Editing a nanobody against a Mollicutes carrier domain

The starting design was a 119-residue nanobody set against a mostly helical face of a carrier domain-containing protein from Mollicutes.

Target sequence: MAIYNQIVKELKSRGAKGNITKDSEFKSLGLDSLDLMDMVVTLEEKLNIRISDDQLLSLRTIDDLLKVIEELQ

Starting design: QGQLVESGGGLVQPGGSLRLSCADAGSLFSIAITAWYRQAPGKERELVARIYPNGKIIYADFVKGRFTISRDNAKSTLYLQMNSLKPEDTAMYYCARLGYTDSGWQQYWGQGTRVTVSA

Backbone model:
């Protein structure tokens, strides 16, 4: 499964709404802070990666997260 | 918003112990990633330990079981128990809170508490 599809799956399982694209911003998805944190933890576990605080601070869009994950694999 | 205030640093001999505390007045404490970092003179700031809202904990490799991070959400306080201290643990220790807000991902830092491990 592509990493992008995994990200979308994790967002939707937590209630993200609308047509999610790579350009979608996290702030537009209707998820609260705890949901987004839980998604990050779940992705780190499933993909066996660790996203640094600096990398988290850099995230605005789904594509930003995808690029960080691709860099860490 | 909030202010992070570290305490508990000091001078100890090798093999000694210290317990650091970080009081956080911010409302996001329980739903944020909280962490201890350290910075030795002339070095970059580095992660020591990180605890997620769900309780997951990550330690830096150099910790090797010597330090324990914990937190008390009722007191909005983050702790670092440091045992078996070594001279290379000498640094400023900072606590940090990272959360997702209306302004995106945001991180706040304390002023730091100094730990010196010397004979």
């Amino acid at each position: 499964m592509a990493i992008y599809n995994q990200i979308v799956k994790e967002l939707k399982s937590r209630g993200a709404k609308g047509n999610i694209t790579k350009d979608s911003e996290f702030k537009s998805l209707g998820l609260d802070s705890l949901d987004l944190m839980d998604m990050v933890v779940t992705l780190e576990e499933k993909l066996n990666i660790r996203i640094s605080d600096d990398q988290l601070l850099s995230l605005r869009t789904i594509d930003d997260l995808l690029k960080v994950i691709e860099e860490l694999q | 918003q909030g202010q992070l205030v570290e305490s508990g640093g000091g001078l100890v001999q090798p093999g000694g112990s210290l317990r650091l505390s970080c009081a956080d007045a911010g409302s996001l404490f329980s739903i944020a990633i909280t962490a201890w970092y350290r910075q030795a003179p002339g070095k970059e700031r580095e992660l020591v330990a990180r605890i997620y809202p769900n309780g997951k904990i990550i330690y830096a490799d150099f910790v090797k079981g010597r330090f324990t991070i914990s937190r008390d959400n009722a007191k909005s306080t983050l702790y670092l128990q440091m045992n078996s201290l070594k001279p290379e643990d000498t640094a400023m220790y900072y606590c940090a809170r990272l959360g997702y807000t209306d302004s995106g991902w945001q991180q706040y830092w304390g002023q730091g508490t100094r730990v010196t491990v010397s004979a």

Every structure here was computed, so each effect on binding is a prediction rather than a measurement. Residues are numbered sequentially along each chain, not by an antibody scheme.

In the binder's CDR3 loop, W105 lay on a hydrophobic patch formed by target L36, M37, V40, L56, L57 and L59. Binder Y100 reached target F26, K27, S33 and L36, while binder L98 and Q107 sat by target D53 and L57. From CDR1 and CDR2, I33 and P53 touched target M37, and binder Y52 met target V41 and E44. Binder Y37 and R50 made polar contacts with target D53. Each step edited the best design so far and was compared with it.

Step 1. Were the binder to take on Y52R, the predicted result would be a loss of binding. The tyrosine had rested on target V41 and hydrogen-bonded to target E44. Arginine might seem a natural partner for glutamate, but this variant could not be placed reliably, perhaps because the ring's packing was needed. Y52 stayed.

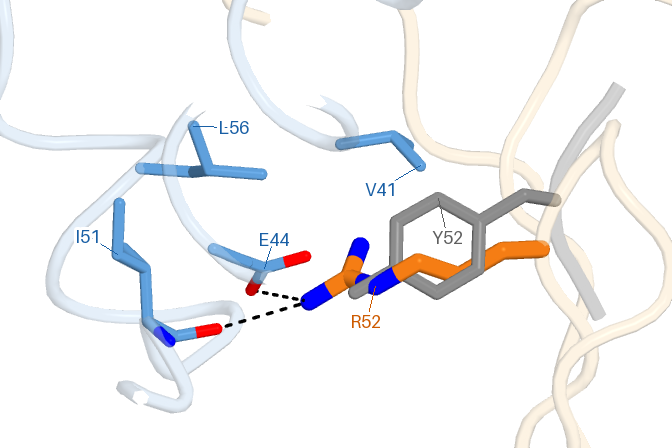
Y52R beside target V41, E44, I51 and L56, with the old side chain gray, the new one orange and target residues blue. The close-ups each come from a single predicted structure, whose polar contacts are dashed; the text counts only contacts that most of the models share.

Step 2. P53S+L98I+G99D in the binding loops disfavored binding in the model. Serine only grazed target L34 and M37, where proline had packed, and I98 kept target D53 but lost L56 and L57. D99 brought a charge near the nonpolar target M37, and binder Y100 lost its backbone hydrogen bond to target S33. Any of these could have contributed, and the set was dropped.

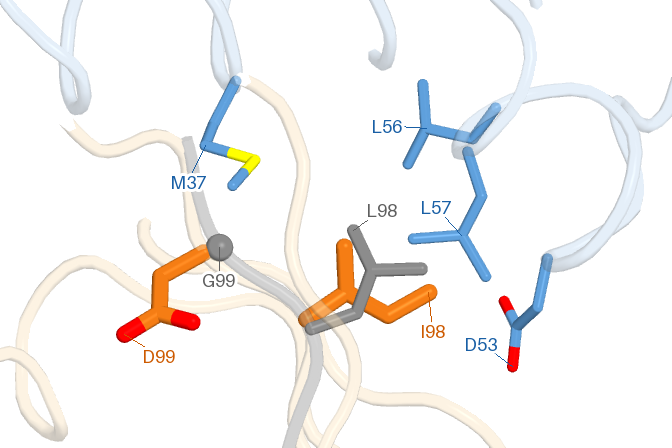
L98I and G99D with target M37, D53, L56 and L57.

Step 3. With N54E, the binder's predicted hold was essentially unchanged. This CDR2 asparagine had only brushed target D38 and V41. The longer glutamate lay against V41, but a charged side chain probably gains little from a nonpolar partner. N54 was retained.

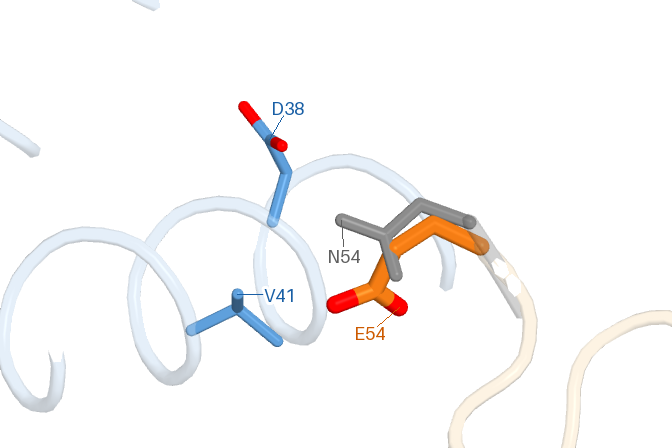
N54E with target D38 and V41.

Step 4. Q106R improved predicted binding. Both side chains made only marginal contact with target L57, so the local contacts did not explain the gain. Elsewhere, binder I31 settled against target S33, which may reflect a small change in seating. The Q106R variant became the best design so far.

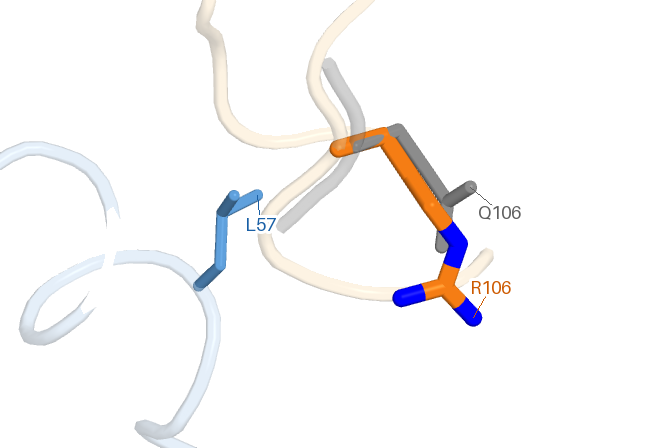
Q106R with target L57.

Step 5. The L98I+Y100F+Q107R form was predicted to grip the target less tightly. I98 lost target L56 and L57. F100 preserved the ring packing but, lacking a hydroxyl, gave up the hydrogen bond to the backbone of target K27. R107 exchanged a hydrogen bond to target D53 for a salt bridge with target D54, and binder I31 left target S33. This step alone could not separate the edits, and none was kept.

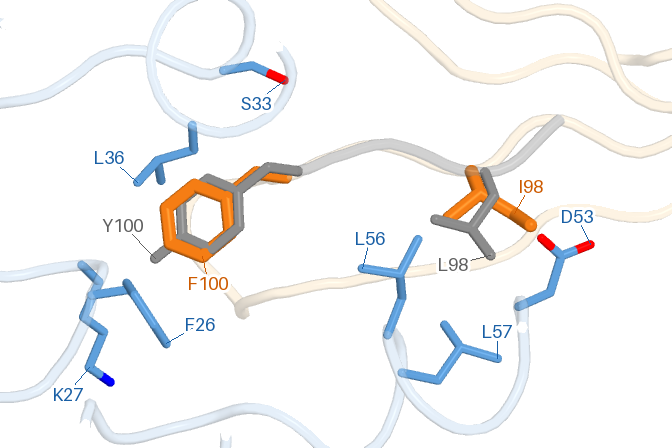
Y100F and L98I with target F26, K27, S33, L36, D53, L56 and L57.

Step 6. Were the binder to adopt I33P+Y52F+K56R, a large loss of binding would be expected. No trustworthy arrangement of the complex emerged, so explanations are tentative. Proline may have distorted CDR1 where I33 met target M37, and phenylalanine could not supply the hydrogen bond to target E44. Arginine at 56 would also have left a positive charge near target R50. All were discarded.

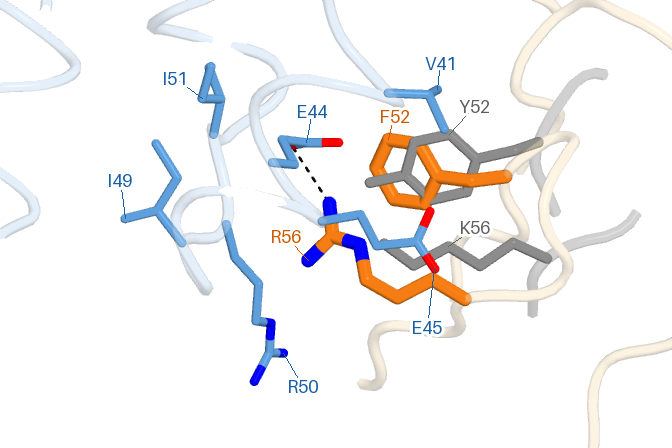
K56R and Y52F with target V41, E44, E45 and R50.

Step 7. I58Q+L98I+Y100F in the binding region was computed to disfavor binding. Q58 lay against target R50 as isoleucine had, but I98 again lost the target leucines and F100 the bond to target K27. Binder Q107 also lost its hydrogen bond to target D53, and binder I31 and Y52 lost some packing. New contact between binder P53 and target L34 apparently did not compensate, and the edits were set aside.

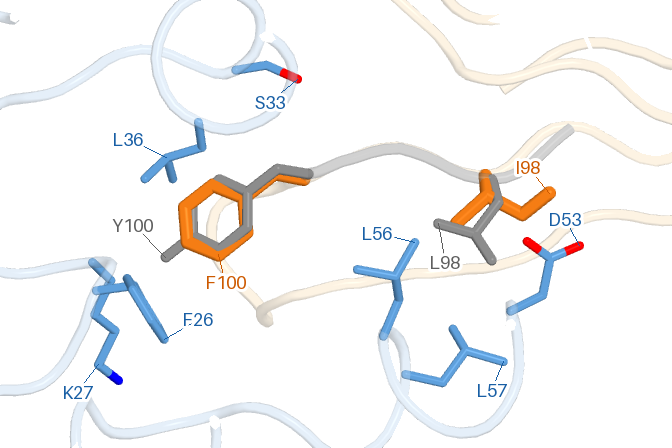
Y100F and L98I with target F26, K27, S33, L36, D53, L56 and L57.

Step 8. With L98I+Q107R, the modelled hold on the target tightened. I98 touched only target D53, while R107 kept the contact with target L57 and replaced the hydrogen bond to D53 with a salt bridge to target D54. A positive side chain plausibly suits this acidic stretch, though neither edit was tested alone. Both were carried forward alongside Q106R. This design differed from that of step 5 only in retaining Y100, which pointed to Y100F as the liability there.

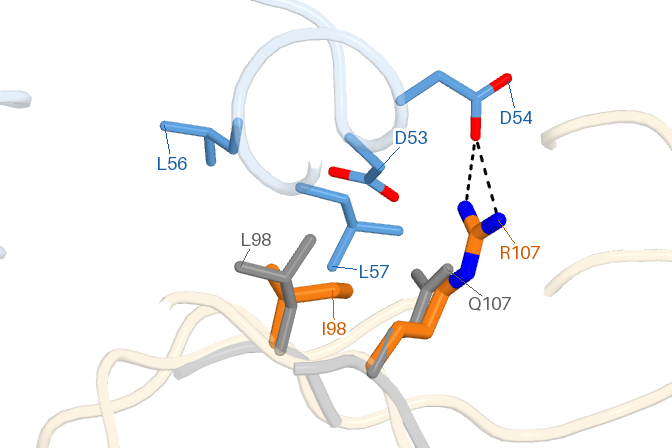
L98I and Q107R with target D53, D54, L56 and L57.

Step 9. K56H+I58Q+W105F greatly weakened predicted binding. H56 and Q58 made no lasting contact, whereas their predecessors had grazed target E44 and leaned on target R50, respectively. The smaller ring at 105 reached target F26 but lost M37 and L57. The whole binder shifted, and its Y37 lost the hydrogen bond to target D53. Tryptophan's bulk may have fixed the seating, but the CDR2 edits could share the blame. The set was rejected.

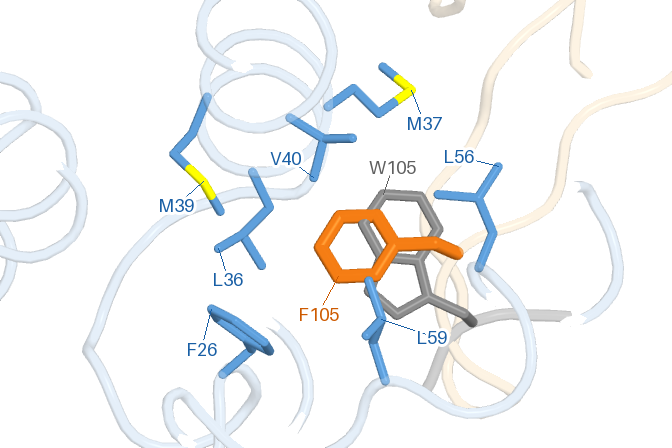
W105F with target F26, L36, M37, V40, L56 and L59.

Step 10. The G99I form gripped the target far less tightly in the model. Glycine had scarcely met target M37, and isoleucine added only a glancing contact with target S33. Meanwhile binder I31 lost target S33, and binder N54 lost a hydrogen bond to target E45. Glycine permits backbone shapes that a branched residue resists, so its role was probably to shape CDR3. G99 stayed.

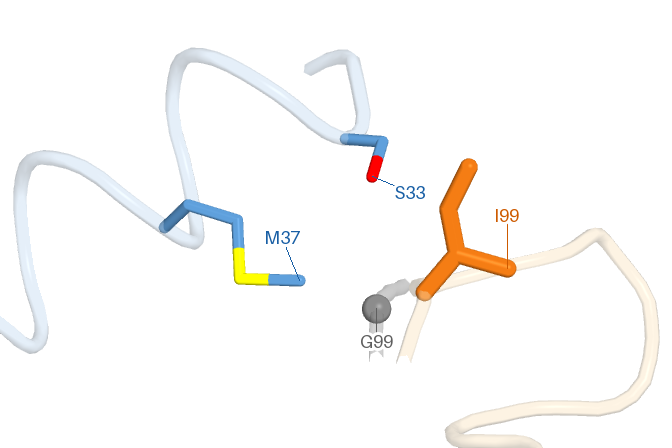
G99I with target S33 and M37.

Step 11. Giving the binder L28H+Y100E+T101V resulted in a large predicted loss of binding. L28 and T101 had only skimmed target S33, whereas Y100 had been closely engaged with target F26, K27, S33 and L36. The variant's position on the target was uncertain. Putting a charge in place of that ring is a likely but unisolated cause, and nothing was carried forward.

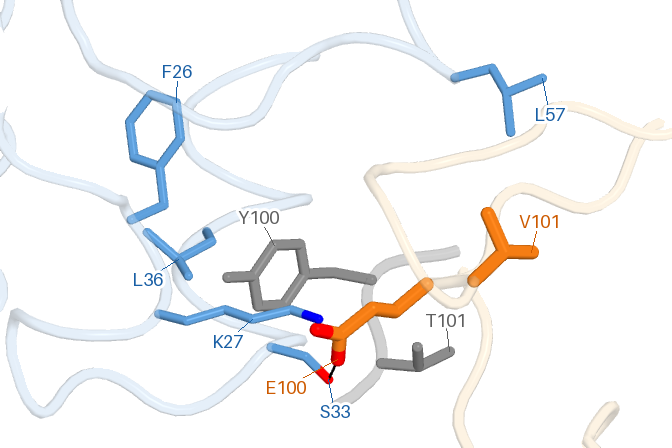
Y100E and T101V with target F26, K27, S33, L36 and L57.

Step 12. Y100F+R106Q within CDR3 had a roughly neutral influence on computed binding. F100 lost the hydrogen bond to target K27 but kept its backbone bond to target S33, and Q106 remained at the fringe of target L57. Given steps 5 and 8, the return to glutamine may have offset a cost from phenylalanine. The best design so far was unchanged.

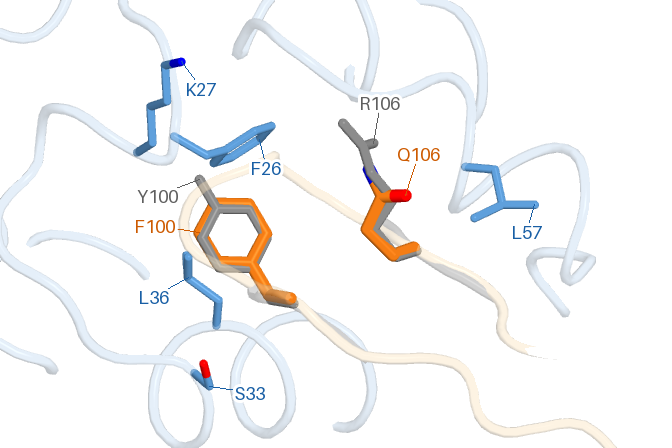
Y100F and R106Q with target F26, K27, S33, L36 and L57.

Step 13. With P53A, the predicted hold loosened sharply. Proline had rested on target M37, but alanine met target V41 instead. Target S33 lost both its packing with binder I31 and its hydrogen bond with the backbone of binder Y100, although binder R107 gained a salt bridge to target D53. Such distant effects suggest that the rigid proline helped orient the whole binder. It was retained.

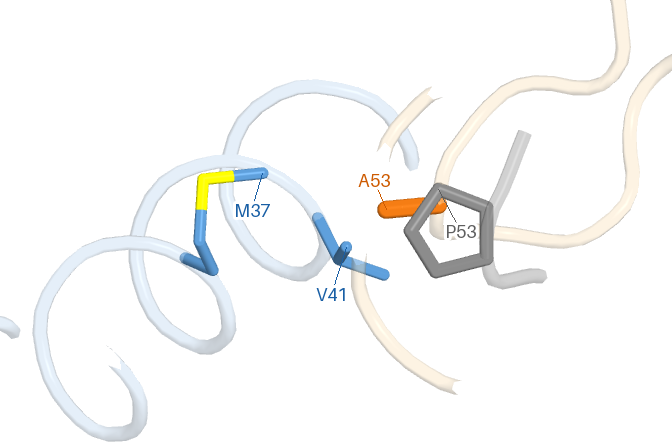
P53A with target M37 and V41, the old binder laid onto the new pose.

Step 14. A32S+R50E+R106Q improved binding in the model. The contacts did not readily explain this. Binder R50 had formed a salt bridge with target D53 and a hydrogen bond to the backbone of target I51, and E50 gave up both while placing like charges close together. S32 and Q106 stayed marginal to target M37 and L57, respectively, and the visible gain was binder Y100 packing against target K27. No single edit could be credited, and all three entered the best design so far.

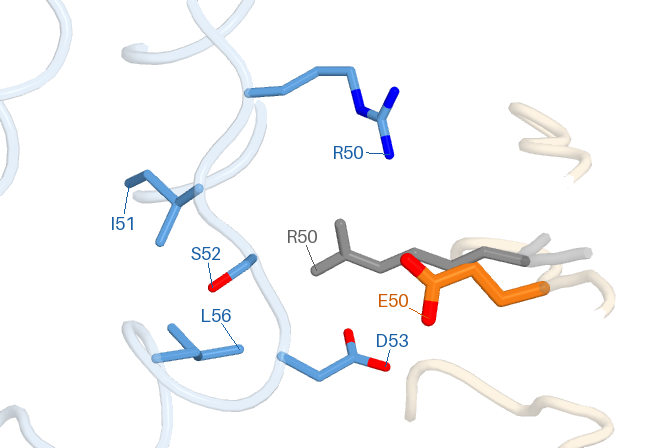
Binder edit R50E with target R50, I51, S52, D53 and L56.

Step 15. The P53A+Y100F form was expected to grip much less tightly. A53 lost target M37 and only brushed L34, while F100 lost the bond to target K27. Binder Y52 also let go of target E44, and binder I31 of target S33. The result agreed with the earlier cost of P53A alone, and the pair was dropped.

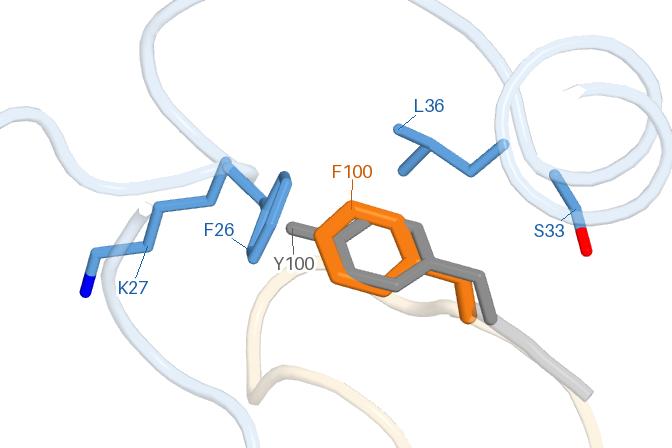
Y100F with target F26, K27, S33 and L36.

Step 16. Were the binder to take on Y100F alone, predicted binding would fall. The ring still met target F26, K27, S33 and L36, but the hydrogen bond to the K27 backbone was gone. Binder Y52 and I31 again lost target E44 and S33, respectively, suggesting that the hydroxyl helped steady the wider interface. Y100 stayed.

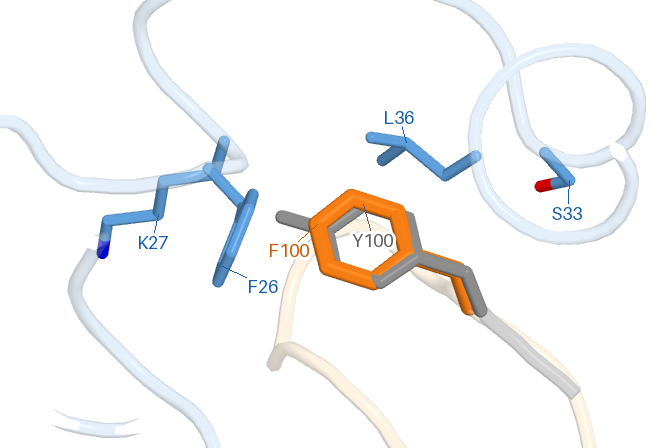
Y100F with target F26, K27, S33 and L36.

Step 17. E50R+G99I+Y100F in the binding loops strongly disfavored modelled binding. The restored arginine formed salt bridges with target E44 and D53 and bonded to the backbone of target I51. However, I99 hardly engaged the target, F100 lacked the bond to target K27, and binder N54 lost target E45. Attractive charge pairs apparently could not rescue two edits that had each been costly alone. The set was discarded.

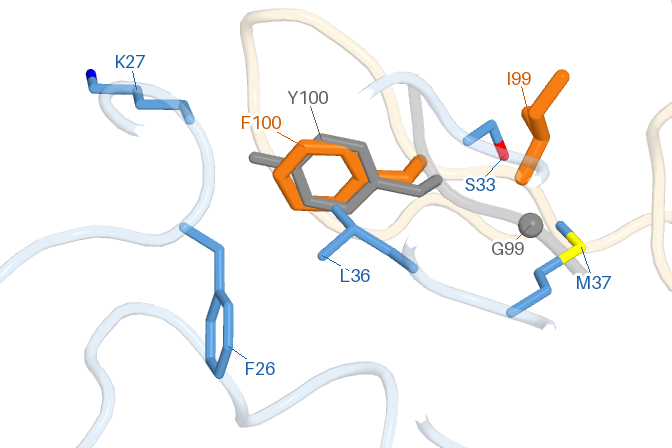
Y100F and G99I with target F26, K27, S33, L36 and M37.

Step 18. With I31N+E50Y, the computed hold loosened greatly. Y50 removed the like-charge pairing, lay against target R50 and D53, and hydrogen-bonded to D53. In CDR1, N31 kept target L34 but lost S33, and binder Y100 lost its backbone bond to that same serine. Disruption there may have outweighed the new contacts, or the bulky tyrosine may itself have moved the binder. Neither edit was kept.

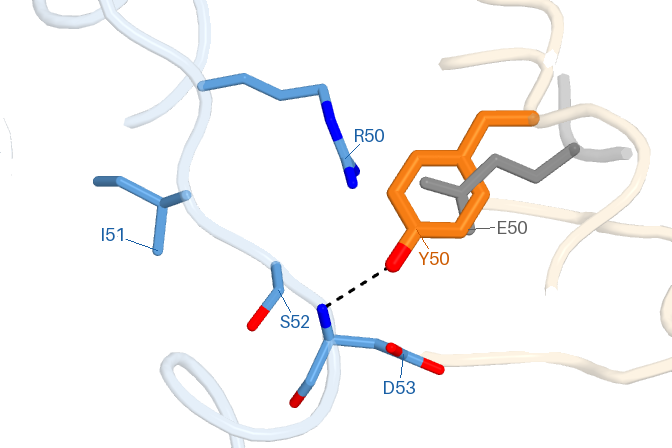
E50Y with target R50, I51, S52 and D53.

The best design overall came from step 14 and carried A32S+R50E+L98I+Q107R, with position 106 back to glutamine. It was predicted to bind far better than the start, and its interface was modelled with confidence.

Final design: QGQLVESGGGLVQPGGSLRLSCADAGSLFSISITAWYRQAPGKERELVAEIYPNGKIIYADFVKGRFTISRDNAKSTLYLQMNSLKPEDTAMYYCARIGYTDSGWQRYWGQGTRVTVSA

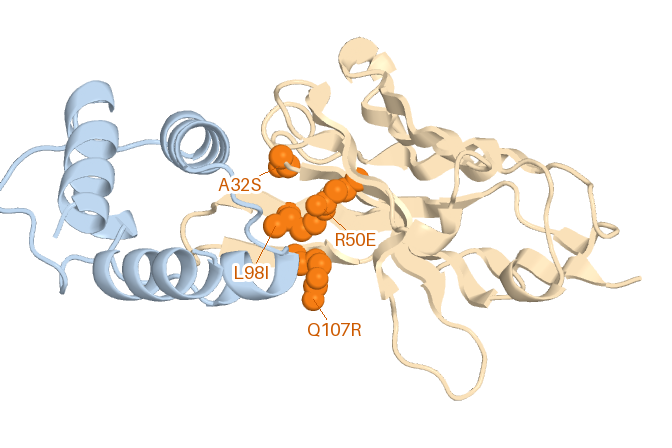
The final complex, with the target pale blue, the binder pale orange and side chains that differ from the start as orange spheres.

Against this target, the predictions favor a binder with two aromatic anchors in CDR3: tryptophan at 105 across the hydrophobic patch, and tyrosine at 100 with its hydroxyl reaching the backbone of target K27. They also favor glycine at 99 and proline at 53, where single edits were very costly despite modest direct contact. Binder Y52 suits target V41 and E44, supported by polar contacts from binder N54 and K56 to target E45 and E44. Nonpolar I31 and I33 on the binder cover target S33, L34 and M37, though they, like W105, were only edited in combinations.

Near the target's acidic D53 and D54, the predictions favor binder I98 and R107 as a pair, with framework Y37 still bonded to D53. The preference at binder position 50 remained unresolved. The predictions argue against bulk at 99, replacing the proline at 53, putting a charge in place of either interface tyrosine in the loops, or removing the hydroxyl at 100. New salt bridges and hydrogen bonds did not rescue designs that disturbed these positions.